Biochemist: The target is a DUF2249 domain-containing protein from Duganella, possibly a single domain of it: MNSALAPGASSRLLDVGGLEPPEPMVRILEALDTLAPPERLRVLIDREPVPLYRILLRNGYQYHSAVTDEQRYQVTIWLADGA

The starting nanobody, numbered sequentially along its chain, is: QVQLVESGGGLVQAGGSLRLSCAASGNILRILEAGWYRQTPGSQRELVATILLRITENAGNTNYVDSVKGRFTISGDNAKNTVYLQMSSLKPEDTAVYYCNLLVLLELERELEDYWGQGTQVTVSS

Modelled complex:
Amino acid sequence: MNSALAPGASSRLLDVGGLEPPEPMVRILEALDTLAPPERLRVLIDREPVPLYRILLRNGYQYHSAVTDEQRYQVTIWLADGA
Amino acid sequence: QVQLVESGGGLVQAGGSLRLSCAASGNILRILEAGWYRQTPGSQRELVATILLRITENAGNTNYVDSVKGRFTISGDNAKNTVYLQMSSLKPEDTAVYYCNLLVLLELERELEDYWGQGTQVTVSS
Repeated sequence: MNSALAPGASSRLLDVGGLEPPEPMVRILEALDTLAPPERLRVLIDREPVPLYRILLRNGYQYHSAVTDEQRYQVTIWLADGA
Repeated sequence: QVQLVESGGGLVQAGGSLRLSCAASGNILRILEAGWYRQTPGSQRELVATILLRITENAGNTNYVDSVKGRFTISGDNAKNTVYLQMSSLKPEDTAVYYCNLLVLLELERELEDYWGQGTQVTVSS
């Protein structure tokens, strides 16, 4: 079964653009409960979520953050091998 | 204003058990993420365990430092605004001051804030 998201059949898109704080953070943290390898979570967000990064790292996740063409942020998150 | 009250520390023999509690008082909607840390004199505070709590349940993703895996369990109860650390098979090297850290969603302000407890001493005798 293929997702409607073509590149990243192993990824899930979460667009929290337009939401007021703290909703973006709340939605991201909820999504992490079901994230498991090899799935990646792609988050689209209006402002760089700097407070999220320490939460991710100390809870065993890794991430990559980039600015999009639309001056939004894309943060890709995955669970590091917790061995 | 939010205050954290840590409890459950004390003196225990090696091999024993303790349950630490960290209760948040104040105008809190819920706890989103929590951690327990420990510190000995002359050392940096060490992360022990973390938990990401679900909005409606205690269950969540947990992570532990290797030295406590299989012996310590972190859990939370959002109905009581409380996080716990169940410590079993305690060793003298677990002796430290234990601190909780809570990331909370404030009810009226609708803001995310970090809070630290004042610390509770755990002493494990051989």

Structural biologist: Every structure and every effect on binding here is a computational prediction, not a measurement.

Biochemist: Would you expect Arg110→Asp, in CDR3, to help this binder engage the target?

Structural biologist: No, it should hinder engagement. Arg110 forms a salt bridge with the target's Glu23, and with aspartate the binder has no reliable pose. Reversing the charge probably turns attraction into repulsion. The starting design remains the template.

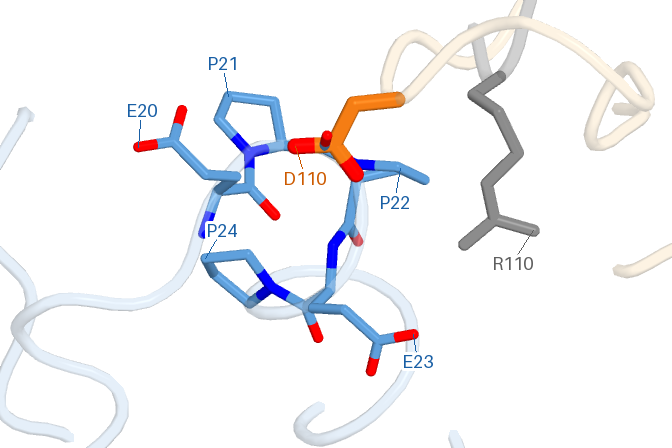
Arg110→Asp near the target's Pro22 and Glu23, with the old side chain gray, the new one orange and target residues blue. Only one of the repeated predictions is pictured each time, with dashes for its possible hydrogen bonds; a bond that most other predictions lack is treated as absent in the text.

Biochemist: Does Leu52→Val, in CDR2, do anything to binding at all?

Structural biologist: Yes, it is predicted to weaken it greatly. Leu52 rests against the target's Leu32, Asn59 and Tyr61, whereas valine yields no convincing complex. It is still hydrophobic, but may be too short to fill that space.

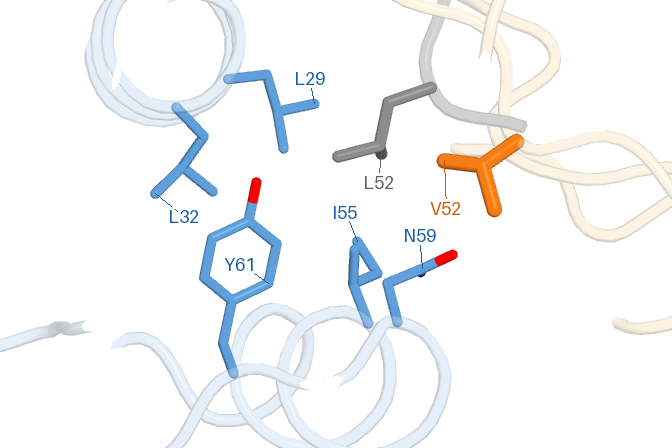
Leu52→Val with the target's Leu32, Asn59 and Tyr61.

Biochemist: What happens to binding when CDR3 carries Asp114→Glu?

Structural biologist: Binding probably improves. Aspartate pairs with the target's Arg54, while glutamate also reaches its Arg58, although the binder's Asn101 loses its hydrogen bond to Arg58. The extra methylene seems to let the carboxylate serve both arginines. This candidate becomes the template.

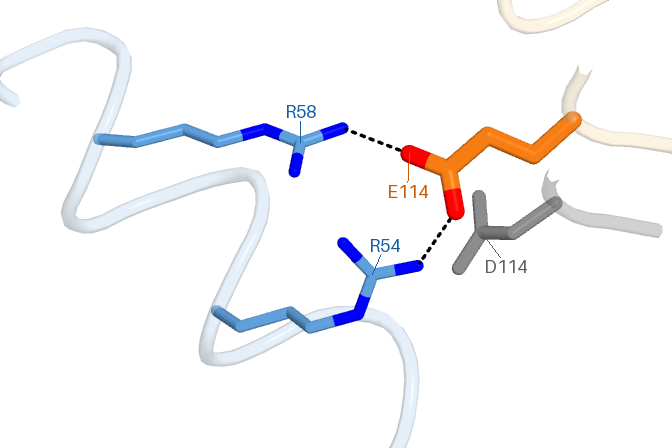
Asp114→Glu with the target's Arg54 and Arg58.

Biochemist: Should Arg30→Ile, in CDR1, help engagement?

Structural biologist: No, it should hinder it severely. Arg30 makes a salt bridge with the target's Glu30, and the isoleucine candidate finds no dependable placement. A hydrocarbon side chain cannot replace that charge pairing, which likely explains the loss.

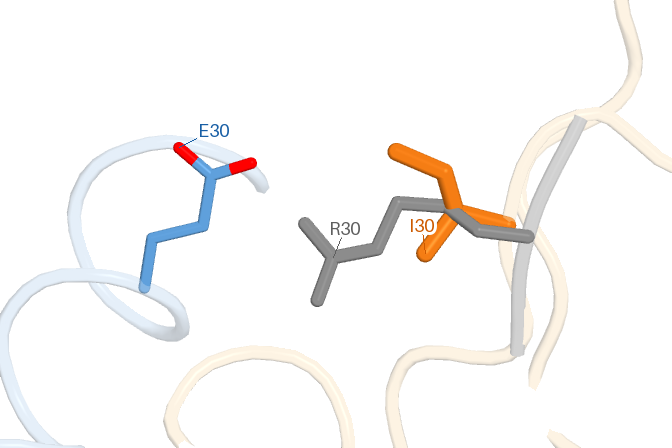
Arg30→Ile with the target's Glu30.

Biochemist: Does Glu33→Asp, also in CDR1, affect binding?

Structural biologist: Yes, predicted binding weakens. Both acids touch the target's Ile55, form a salt bridge with Arg58 and hydrogen-bond to Asn59. The difference lies nearby: the binder's Glu114 loses Arg58, and Asn101 regains it. The shorter acid may hold that arginine where it is harder to share.

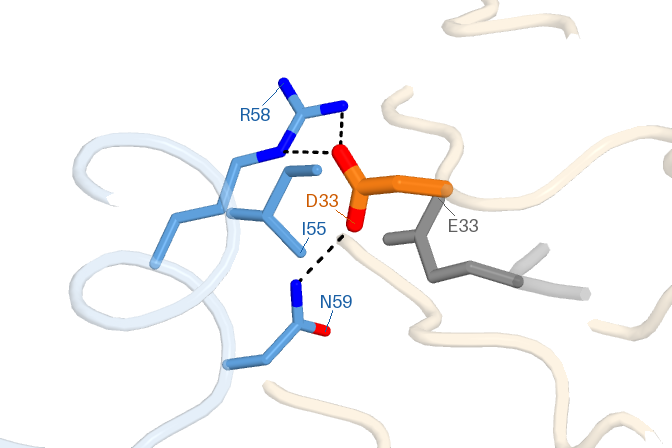
Glu33→Asp with the target's Ile55, Arg58 and Asn59.

Biochemist: What happens with Leu52→Lys?

Structural biologist: Binding probably deteriorates sharply. Leucine's packing against the target's Leu32, Asn59 and Tyr61 gives way to an uncertain pose. Lysine has length, but its charge is presumably costly to bury. With valine also faring badly, both shape and hydrophobicity seem to matter.

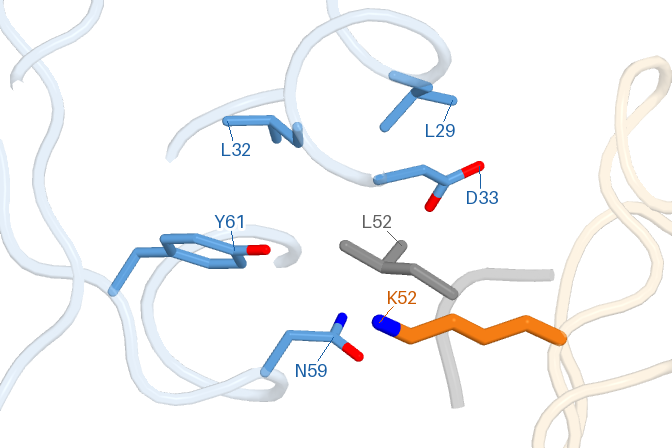
Leu52→Lys with the target's Leu32, Asp33, Asn59 and Tyr61.

Biochemist: Would you expect Glu33→Tyr to help?

Structural biologist: No, I'd expect it to hurt badly. No credible complex emerges to replace glutamate's contacts with the target's Ile55, Arg58 and Asn59. Tyrosine drops the charge and adds a bulky ring. Alongside the aspartate result, this suggests a need for an acid of glutamate's length.

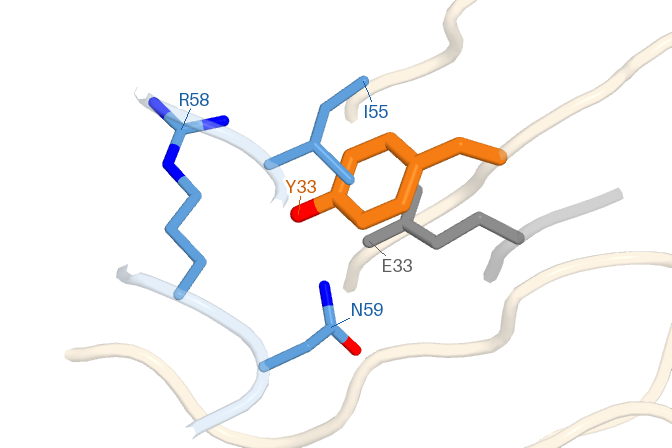
Glu33→Tyr with the target's Ile55, Arg58 and Asn59.

Biochemist: Does Arg54→Ala, in the binder's CDR2, change binding?

Structural biologist: Yes, it is predicted to strengthen it. In the template, this arginine leans on the target's Asp33. Alanine instead nestles against the target's Leu29 and Glu30, and its backbone hydrogen-bonds to Asp33. The binder's Glu33 also gains packing against Asn59. Shedding bulk plausibly lets the loop settle closer. This is the new template.

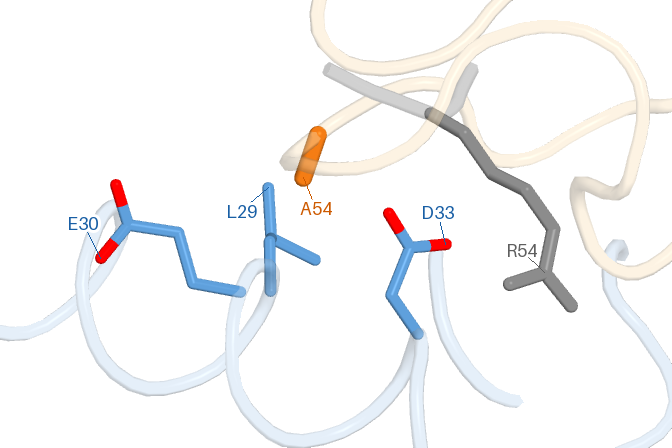
The binder's Arg54→Ala with the target's Leu29, Glu30 and Asp33.

Biochemist: What happens when CDR3 carries Leu105→Thr?

Structural biologist: Binding probably falls steeply. Leu105 only grazes the target's Pro22 and Val26, yet threonine leaves the binder without a well-defined pose. Such light contact doesn't explain so large an effect, though leucine's shape may help support the loop.

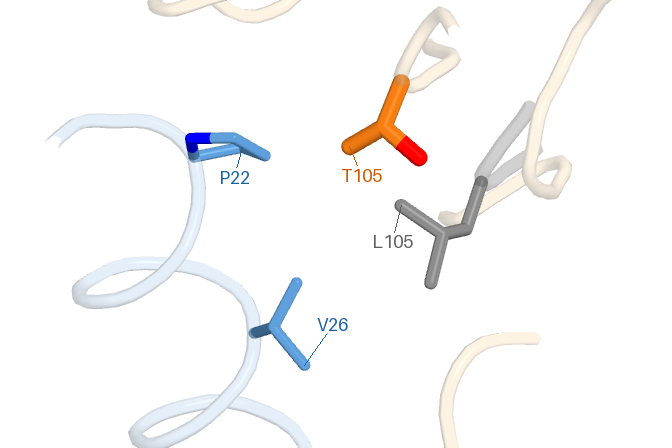
Leu105→Thr with the target's Pro22 and Val26.

Biochemist: Would you expect Ile51→Thr, in CDR2, to aid engagement?

Structural biologist: Yes, it should help. Either residue merely brushes the target's Asn59, so the effect looks indirect. The binder's Thr56 gains a hydrogen bond to the target's Asp33, Leu52 shifts its packing from Asn59 to Asp33, and Thr50 stops packing against Arg58. The smaller, polar residue may let CDR2 reseat itself. This candidate takes over as the template.

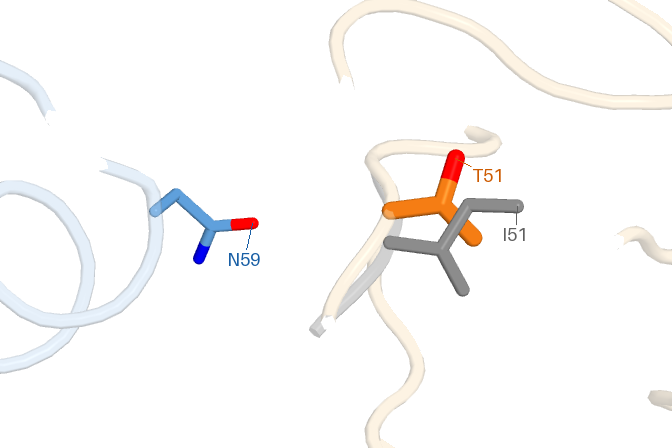
Ile51→Thr with the target's Asn59.

Biochemist: Does Leu105→Ile do anything to binding?

Structural biologist: Yes, it weakens it considerably in the prediction. Leucine now sits against the target's Val26, while isoleucine meets Pro22 instead. Elsewhere, the binder's Leu52 slips from Asp33 back to Asn59, Glu33 loses its packing on Asn59, and Leu47 leaves Arg58. Isoleucine and threonine both branch next to the backbone, which this position may tolerate poorly.

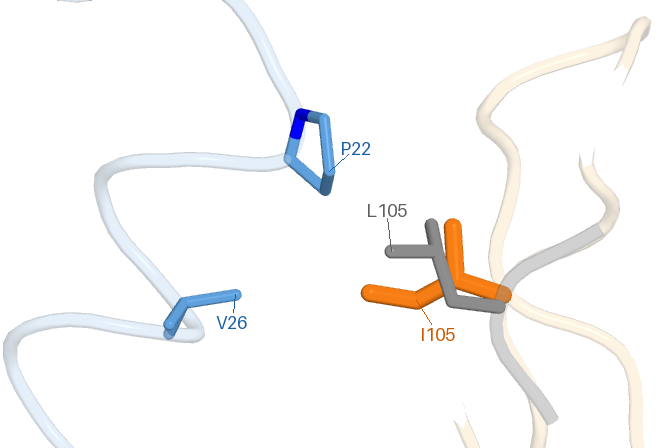
Leu105→Ile with the target's Pro22 and Val26.

Biochemist: What happens with Leu32→Met in the binder's CDR1?

Structural biologist: Binding probably deteriorates a great deal. Methionine keeps leucine's contact with the target's Leu29 and adds Met25, but the binder's Thr56 loses its hydrogen bonding to Asp33, and Leu47 comes off Arg58. The longer side chain may nudge the binder out of register, so an added contact need not be a gain.

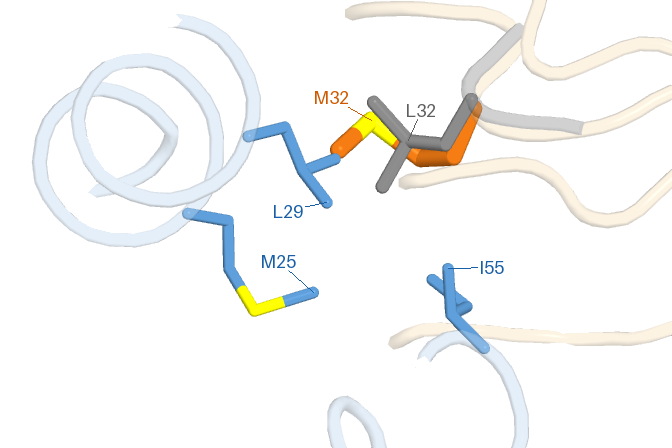
The binder's Leu32→Met with the target's Met25, Leu29 and Ile55.

Biochemist: Should Leu108→Gly, in CDR3, help the binder?

Structural biologist: No, it should hinder engagement. Neither residue makes lasting contact with the target, but glycine may loosen the loop. The binder's Leu112 leaves the target's Pro22, and Thr56 loses its hydrogen bonding to Asp33. New packing by Leu52 on Asn59, Asn61 on Tyr61 and Leu103 on Ile55 apparently doesn't compensate.

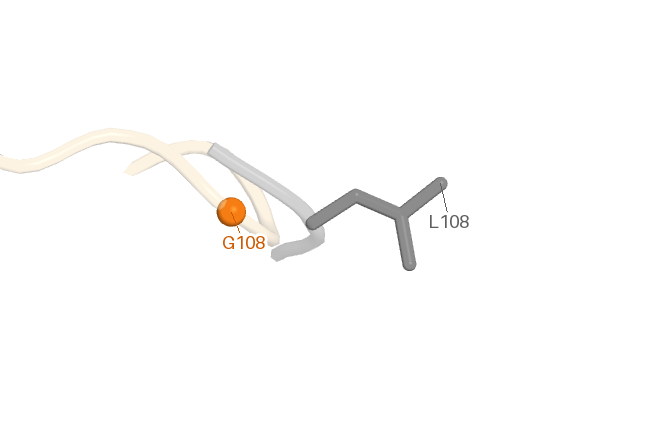
Leu108→Gly, with no target residue close enough to be drawn.

Biochemist: Does Thr50→Asp, in CDR2, matter for binding?

Structural biologist: Yes, predicted binding is far weaker. Threonine hydrogen-bonds to the target's Asn59 and the backbone of Arg58, and aspartate gives no trustworthy pose. An acid near an arginine sounds attractive, but a carboxylate cannot donate a hydrogen bond as a hydroxyl does, which may be the problem.

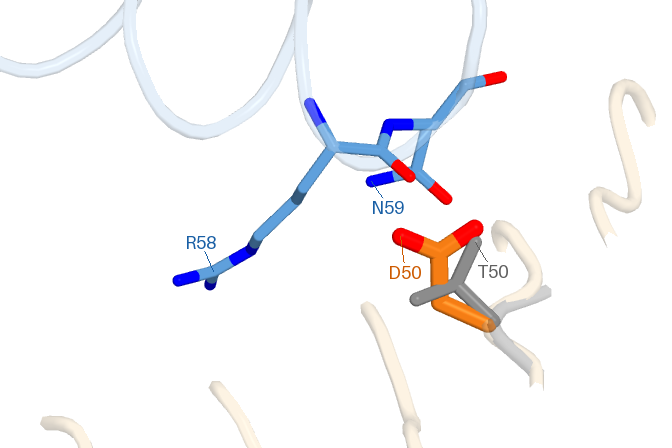
Thr50→Asp with the target's Arg58 and Asn59.

Biochemist: What happens when the binder carries Leu52→Tyr?

Structural biologist: Binding probably suffers heavily. Leucine fits against the target's Leu32, Asp33 and Tyr61 in this template, while tyrosine produces no settled arrangement. Its ring is likely too large. Smaller, charged and bulkier replacements all fare badly, suggesting a snug hydrophobic fit.

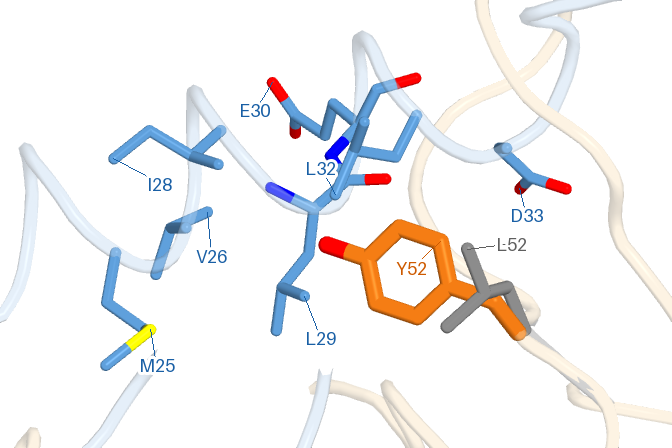
Leu52→Tyr with the target's Leu29, Leu32 and Asp33.

Biochemist: Would you expect Ile55→His, in the binder's CDR2, to help?

Structural biologist: No, predicted engagement seems unaffected. Histidine keeps isoleucine's packing on the target's Glu30 and the backbone hydrogen bond to Asp33. It adds packing on Asp33 and Thr34 and a hydrogen bond to Glu30's backbone. Meanwhile, the binder's Leu52 gains contact with Asn59 and Thr56 loses a hydrogen bond to Asp33. The changes may cancel, and the template stays.

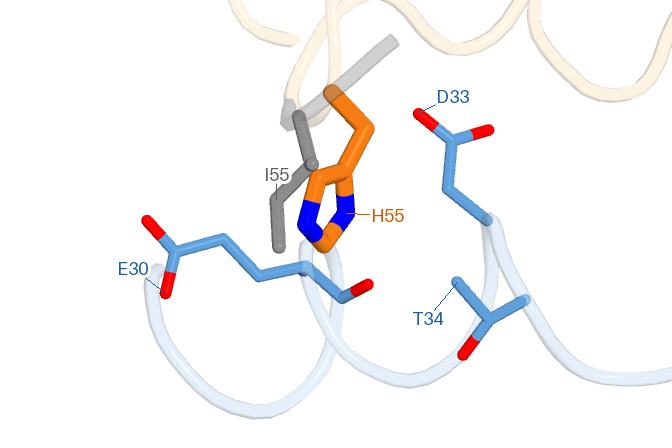
The binder's Ile55→His with the target's Glu30, Asp33 and Thr34.

Biochemist: Does Ile55→Lys do anything to binding?

Structural biologist: Not really, it's predicted to be neutral. Lysine retains the Glu30 contact and backbone hydrogen bond, and also lies against the target's Asp33, while the binder's Leu52 again picks up Asn59. No salt bridge appears despite the neighbouring acids. This position probably relies more on its backbone than its side chain. The template is unchanged.

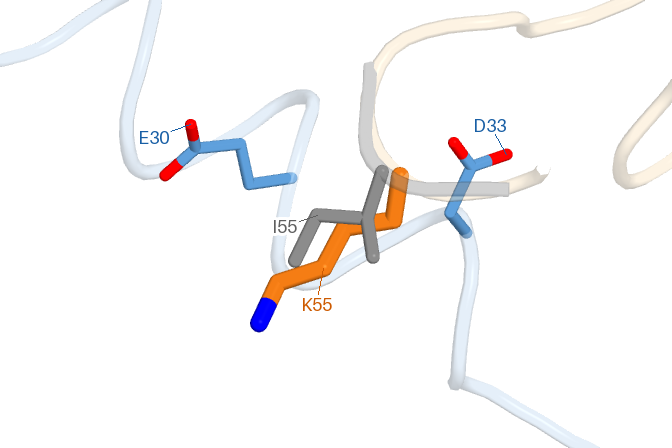
The binder's Ile55→Lys with the target's Glu30 and Asp33.

Biochemist: Which design comes out best overall?

Structural biologist: The one carrying Ile51→Thr/Arg54→Ala/Asp114→Glu, which has a confidently modelled interface and is predicted to bind far better than the start. Its sequence is: QVQLVESGGGLVQAGGSLRLSCAASGNILRILEAGWYRQTPGSQRELVATTLLAITENAGNTNYVDSVKGRFTISGDNAKNTVYLQMSSLKPEDTAVYYCNLLVLLELERELEEYWGQGTQVTVSS

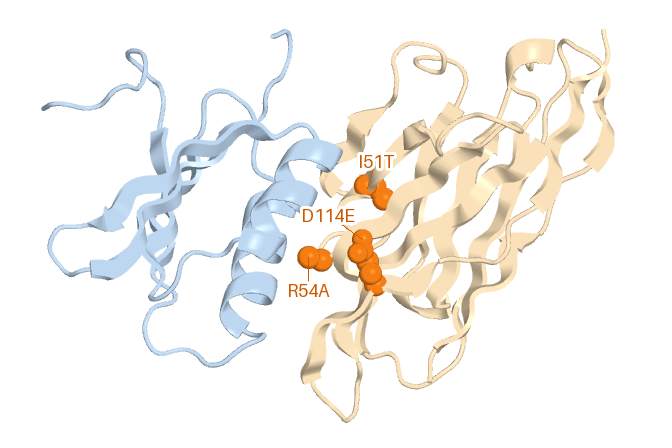
The whole final complex, with the target pale blue, the binder pale orange and side chains that differ from the start as orange spheres.

Biochemist: So what does this target want from a binder?

Structural biologist: The predictions favor matching the charges on its helices. That means arginines at binder positions 30 and 110 for the target's Glu30 and Glu23, and glutamates, rather than aspartates, at 33 and 114 for its Arg58, with 114 also reaching its Arg54.

They favor leucine at binder positions 32, 52 and 105, against the target's Leu29, its Leu32 and Tyr61, and its Val26, respectively. Threonine suits position 50, hydrogen-bonding to Asn59 and the Arg58 backbone. Alanine at 54 and threonine at 51 appear to help CDR2 engage the target's Asp33, while position 55 accepts varied side chains.

They argue against removing or reversing the paired charges, placing a charge at 50 or 52, putting glycine at 108, and reshaping those leucines, even with substitutions that look conservative.